Mutations in a minibinder against an Adhaeribacter peptidyl-prolyl cis-trans isomerase

The surface that the binder covers on this Adhaeribacter peptidyl-prolyl cis-trans isomerase is made mostly of loops, which mix aromatic and aliphatic side chains with charged groups and exposed backbone. The binder, 76 residues long, meets it mainly through two helices and the loop after the first. Structures and binding changes alike come from a prediction model's assessment of each interface, not from measurement.

Target sequence: MLPLKNNLFKVLFSLFLLFGFASCQEEYVDPFDPVKQAADDDALIQEYIARDATIKDYTKTASGLYYIKRQAGTDPQIQSGNTVKAHYIGRFLNGQKFDSSYDKNSPMLVTVDKTGVIKGWTEGLKMMQKGEKATLYIPSALAYGRIGSSNIPPNTVLVFDLEILSVTQ

Starting binder, the initial lead: NMKELYIKLNDGERLKAEVPKEIIDEIEEYAKIQDPKIAIDSYEREEDGTLRLEMSEEIAEKIIKGYGIEVEIIED

Folding the sequences together gives this model.
Amino acid sequence: MLPLKNNLFKVLFSLFLLFGFASCQEEYVDPFDPVKQAADDDALIQEYIARDATIKDYTKTASGLYYIKRQAGTDPQIQSGNTVKAHYIGRFLNGQKFDSSYDKNSPMLVTVDKTGVIKGWTEGLKMMQKGEKATLYIPSALAYGRIGSSNIPPNTVLVFDLEILSVTQ
Amino acid sequence: NMKELYIKLNDGERLKAEVPKEIIDEIEEYAKIQDPKIAIDSYEREEDGTLRLEMSEEIAEKIIKGYGIEVEIIED
């Protein structure tokens, strides 16, 4: 239908006007500042972690992922190529749930480094063991980034509670 | 190092853009996420670095706006 096409066209013209006044834009300039976004995300995560009395200890990785062990697991530790069955709850920082495998009564199956999941999941799963429960605070660059999804805005930090049900080779 | 990006919308409309390879790489990584809510129907990365996508208008708008991409509508 043409109305949605017209809206897309208007967005394209707005971007063209912002970058110039000549007849042609030969030069691409990325409008996004990834360093600033990463810093803003990290500041938000630290603010929310500091306010959560249930968090006594956490790990912040070099990528900016925050990992909180909630319940210890056992061997094996999850590695690349393992197939993991997990339950999850995805929330925004304000606590609002956007997705849950429990609501669907359907654990997710992930083959690490094969199944396409957000980068924060891939890294976070490799820090976990069979039977473990953990909470991940995931900066937007390790989640859905500047694009977002149909129910997740651009540049949004996500919080996942994970429960590892099984790990197979 | 500019590469071509082609987007086919669900209504059949086709878009073309030229963007840096680094941006193509980021968009391809996004397309690999197997999440029904992303609504990317398919993607193909060609050997010359071209990326071809099929998606909803909603996701296409987010990509175009998020990266500041200038697109051209391809006429039949």

Step 1 makes Q34L/G66E, in the loop and second helix respectively, and predicted binding is weaker. L34 keeps the backbone hydrogen bond to target G116, and E66 adds a salt bridge to target R146. However, the binder shifts, and its P20, I23 and Y67 lose their contacts with target Y28, which may outweigh that gain. Neither mutation is kept.

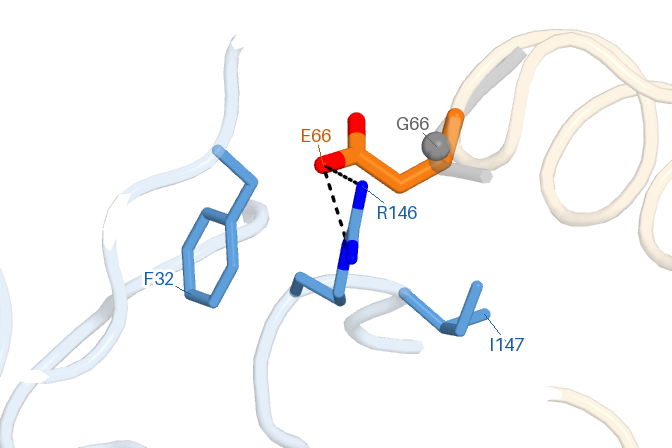
G66E near target F32, R146 and I147, with the old side chain gray, the new one orange and target residues blue. Each close-up shows one of several predicted models, with close polar atoms joined by dashes; the description keeps to bonds found in a majority of the models.

Step 2, the loop mutation D35I, is predicted to bind more tightly and becomes the current lead. The aspartate hydrogen-bonded to target Y144. In a shifted pose, the isoleucine rests against target T115 and W121 and forms a backbone hydrogen bond with G116, while binder P36 meets target Y144. The added nonpolar contact seems to compensate for binder K37 losing its bonds to target D99 and S150.

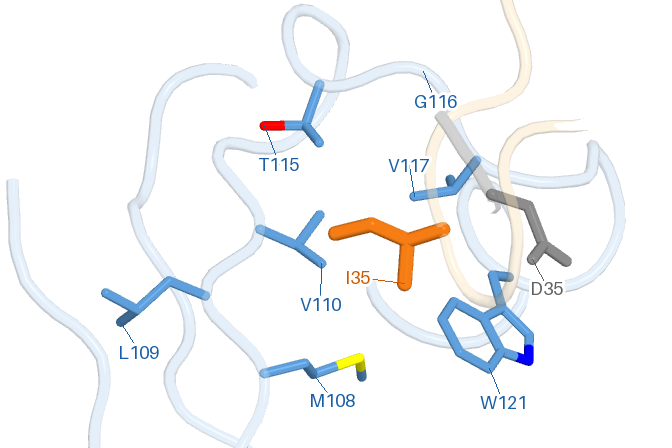
D35I near target T115, G116, V117 and W121.

With I35E/P36Q in step 3, predicted binding is much weaker, and the lead stands. E35 has no stable partner, and Q36 lies by target T115 and G116, whereas proline sat among the rings of Y88, W121 and Y144. The binder moves, and its E26 loses a salt bridge to target R146. Polar side chains probably suit this aromatic pocket poorly, though the two effects cannot be separated.

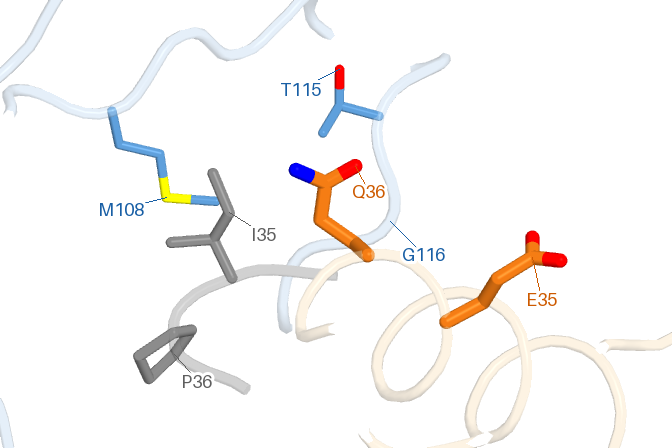
I35E/P36Q near target M108, T115 and G116, with the old binder laid onto the new pose.

Step 4 puts Y67N in the second helix, making the design far less likely to bind, by the model, so it is dropped. Tyrosine lay against target R146 and I147 and bonded to Y28 through its backbone. Asparagine offers only a hydrogen bond to R146, and binder P20 and I23 also leave Y28. The ring may support this whole edge of the interface.

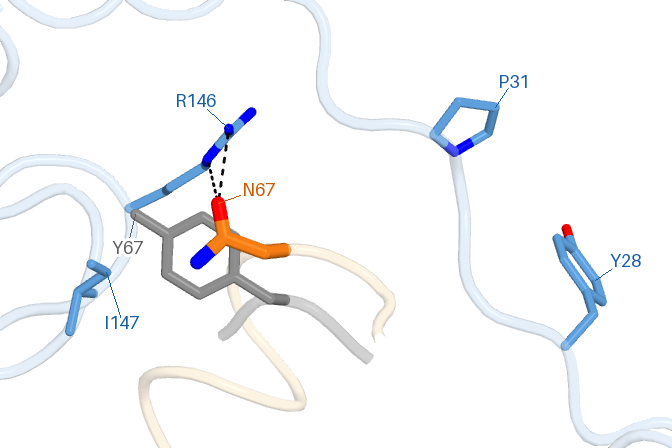
Y67N near target Y28, P31, R146 and I147.

E13A/I73V, in step 5, leaves predicted binding about the same and is not adopted. Neither position 13 in the second strand nor position 73 near the binder's C-terminus holds a lasting target contact before or after, which fits the outcome.

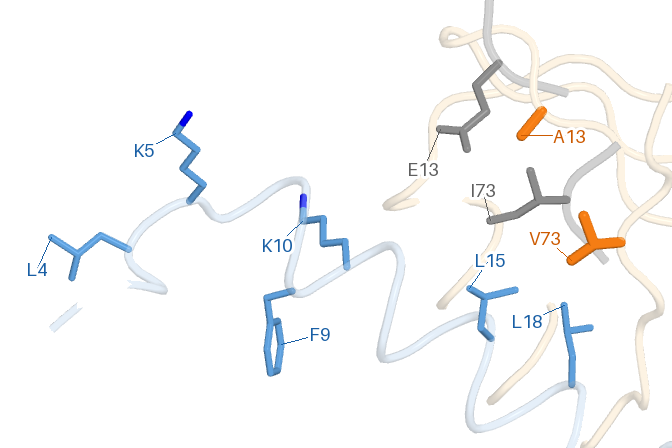
E13A/I73V with target L4, K5, F9, K10, L15 and L18.

Step 6 introduces K62I in the second helix, and the variant is predicted to bind more weakly. Lysine touched target I147 and hydrogen-bonded to the backbone of S149 and I152. Isoleucine contacts target P154 instead, and its inability to donate side-chain hydrogen bonds may explain the decline. K62 stays.

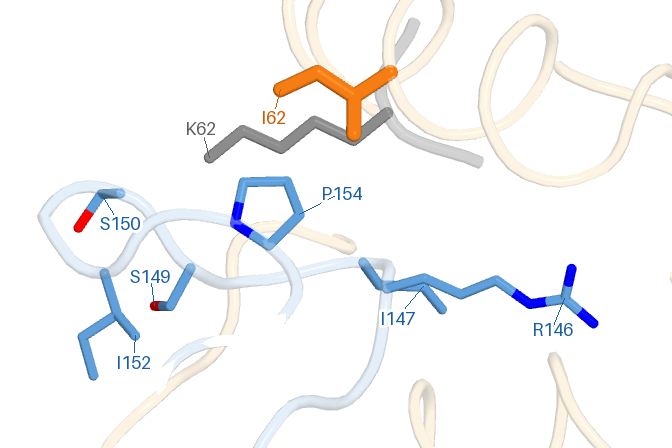
K62I near target I147, S149, I152 and P154.

In step 7, the loop mutation I33F makes predicted binding much weaker and is discarded. Phenylalanine retains isoleucine's contacts with target I118 and Y144 and adds V117, so the contacts do not explain the loss. The larger, rigid ring may simply fit less well.

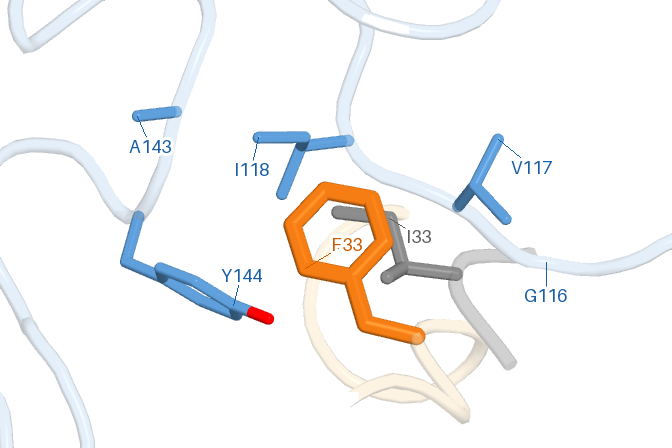
I33F near target V117, I118 and Y144.

Step 8 combines Y30M/E57F, one in each helix, with no clear change in predicted binding. Methionine gives up tyrosine's hydrogen bond to the target G148 backbone but keeps I147 and adds Y144. F57 reaches target F9, K10 and F13, where glutamate only grazed K5. The extra contacts bring no evident net benefit, and the lead is unchanged.

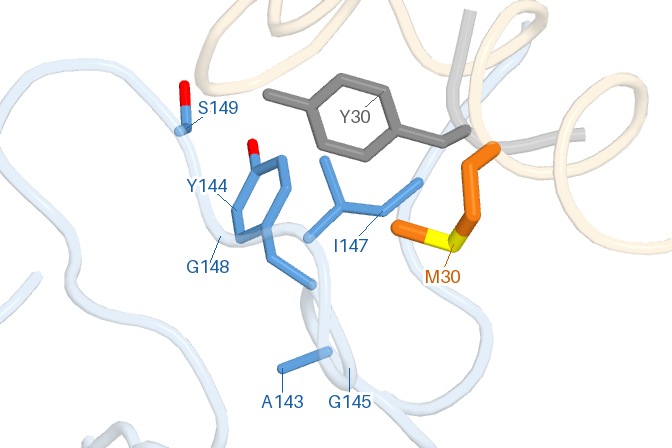
Y30M near target Y144, I147 and G148.

Step 9, I63S in the second helix, is about as likely to bind as the current lead, by the model. Isoleucine sat against target I147, whereas serine only brushes it, suggesting that this contact contributes little. I63 is retained.

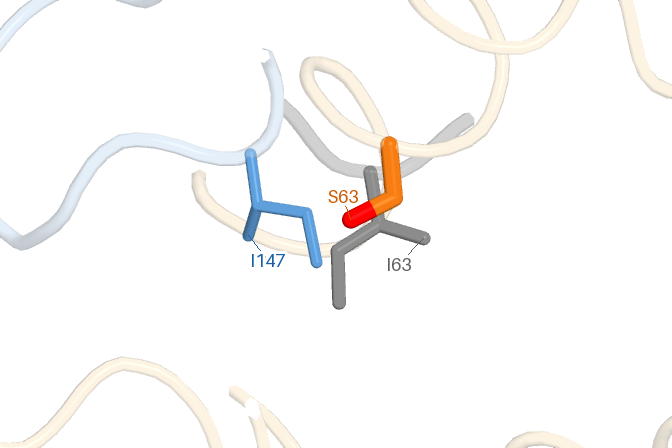
I63S beside target I147.

Step 10 makes K37F/E70K, both in loops, and predicted binding is stronger, so both are carried forward. K37 only skimmed the target, but F37 nestles among target F98, D99, Y144, N151 and I152, with a backbone hydrogen bond to Y144. Position 70 trades a glancing contact with target F16 for a salt bridge to target E26. Binder I35 and P36 also gain contacts with target I118, and binder E58 a hydrogen bond to S150. Both aromatic packing and charge pairing could contribute.

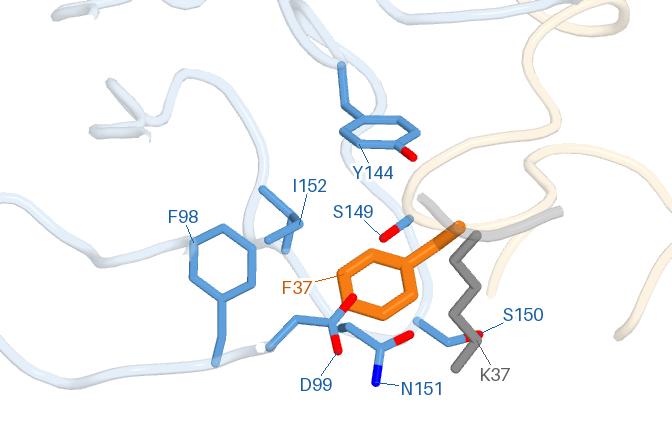
K37F near target F98, D99, Y144, N151 and I152.

After E13V in step 11, predicted binding is essentially unchanged, and the mutation is not kept. In the current lead, this strand glutamate forms a salt bridge with target K10. Valine makes no persistent contact, so the bridge appears dispensable.

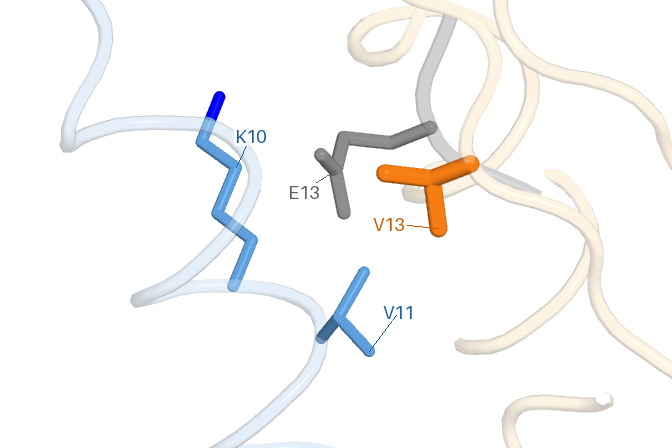
E13V near target K10 and V11.

Step 12 tries G66E alone, which is predicted to bind more weakly and is set aside. Glutamate again adds a salt bridge to glycine's backbone hydrogen bond with target R146. Binder P20 and I23 again lose target Y28, and K62 loses I147. As in step 1, the long, charged side chain seems to gain its partner at the expense of packing elsewhere.

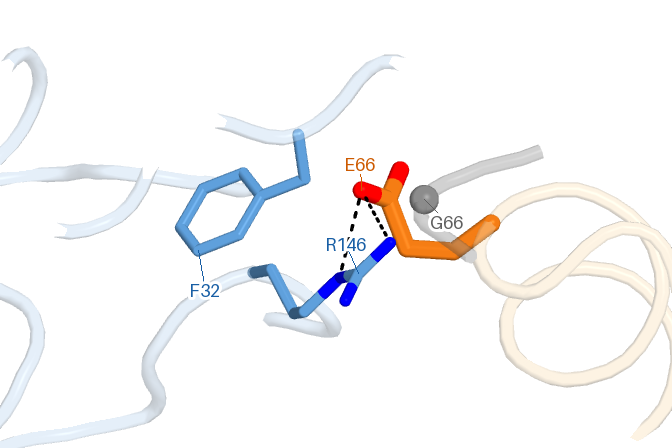
G66E near target F32 and R146.

F37W/E58A, in step 13, gives much weaker predicted binding, and the lead holds. Tryptophan touches the same residues as phenylalanine but lacks the backbone hydrogen bond to target Y144, and binder P36 loses I118 and Y144. In the second helix, A58 gives up target S150. Crowding by the larger ring, the missing glutamate or both could be responsible.

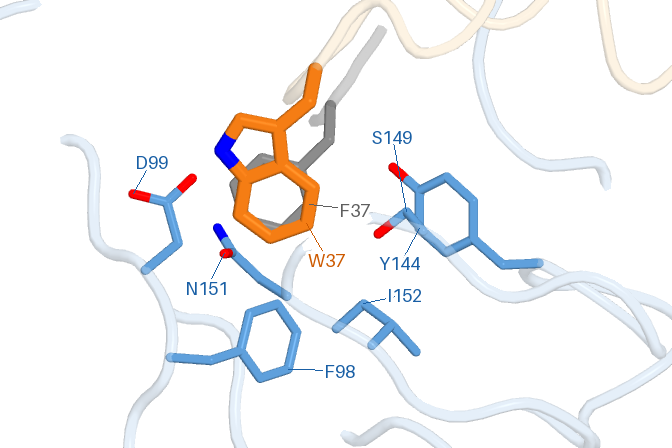
F37W near target F98, D99, Y144, N151 and I152.

Step 14 pairs the loop mutations I33F/E72K, and the design is far less likely to bind, by the model. Position 72 has no stable target contact with either side chain. F33 again adds target V117, while binder I35 and P36 lose their hold on I118. Given step 7, the phenylalanine is the likelier cause. Both mutations are dropped.

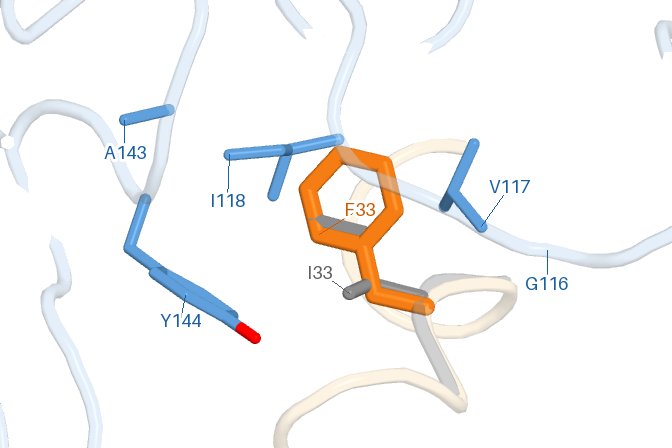
I33F near target G116, V117, I118 and Y144.

With E58R in step 15, predicted binding is weaker, so E58 stays. The glutamate rested against target S150 and hydrogen-bonded to it, whereas arginine finds no lasting partner. This suggests that a hydrogen-bond acceptor is useful here, and that losing it contributed in step 13.

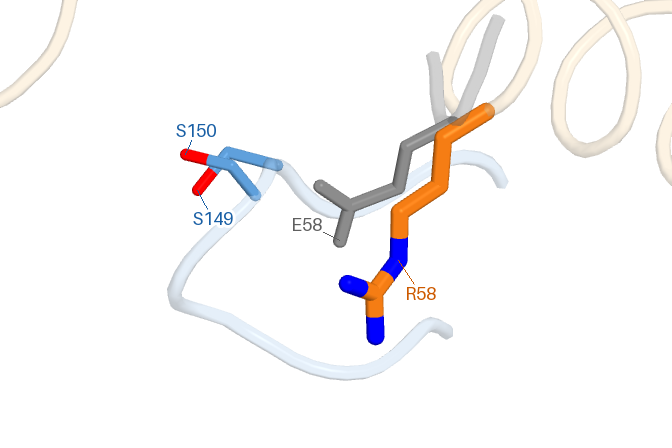
E58R near target S149 and S150.

Step 16, E29D/G66A, is predicted to bind more tightly and becomes the current lead. In the first helix, D29 just grazes target K119, where glutamate had no regular contact. A66 keeps the backbone hydrogen bond to target R146 and adds packing against R146 and I147. Binder K62 now touches target S149 without bonding to its backbone. A methyl group plausibly fills a small gap without the disturbance seen with glutamate, but neither mutation is tested alone.

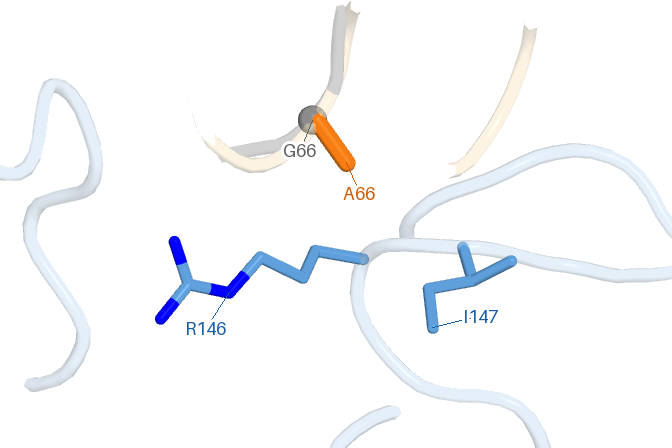
G66A near target R146 and I147.

In step 17, D29F makes predicted binding much weaker and is not kept. The ring lies against target K119, which aspartate scarcely reached, but binder Y30 loses its hydrogen bond to target G148, and I35 and P36 lose I118. Bulk here may unsettle the neighboring loop.

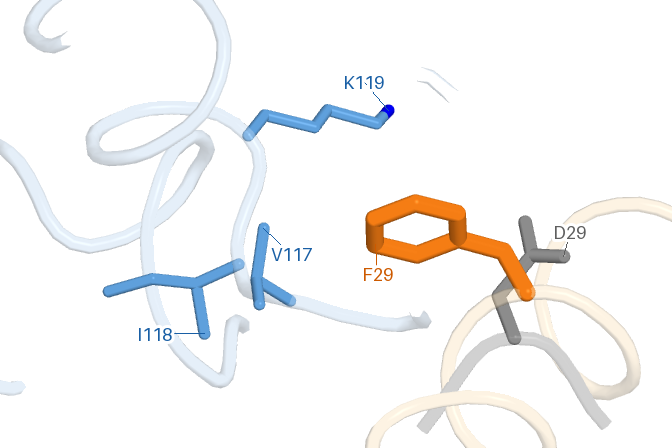
D29F near target V117, I118 and K119.

The best design overall is the lead from step 16, carrying E29D/D35I/K37F/G66A/E70K. It is predicted to bind far more tightly than the starting binder, and its interface is modelled with confidence.

Final sequence: NMKELYIKLNDGERLKAEVPKEIIDEIEDYAKIQIPFIAIDSYEREEDGTLRLEMSEEIAEKIIKAYGIKVEIIED

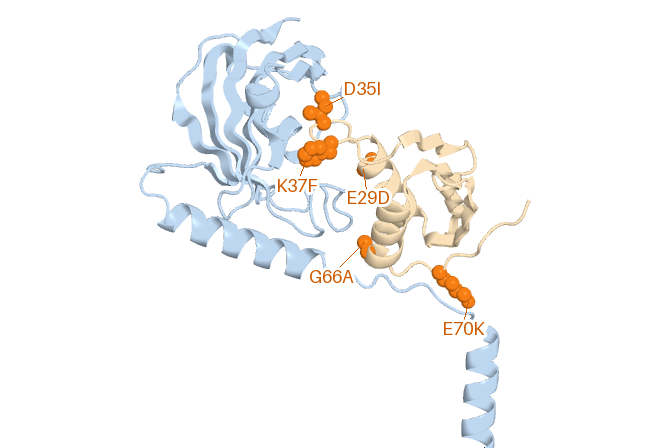
The final complex, with the target pale blue, the binder pale orange and side chains that differ from the start as orange spheres.

For this target, the predictions favor a largely hydrophobic binder loop at positions 33 to 37. I33 covers target V117, I118 and Y144, I35 meets V117 and W121, P36 sits among Y88, W121, Y144 and F160, and F37 reaches F98 and I152. Backbone hydrogen bonds from binder Q34 and I35 tie the loop to target G116 and I118. Outside the loop, the preferred binder has a small residue at 66 and an aromatic one at 67 against target R146 and I147, with glutamate at 58 and lysine at 62 facing target S150 and S149. Its K70 pairs with target E26, although that contribution is not isolated.

The predictions disfavor phenylalanine at binder position 29 or 33, polar replacements at 35 and 36 together, F37W combined with E58A, arginine at 58, isoleucine at 62, glutamate at 66 and asparagine at 67. Positions 13, 30, 57, 63 and 73 tolerate the changes tried. Variants that add a local contact while losing existing ones with target Y28 or I118 are consistently predicted to bind more weakly.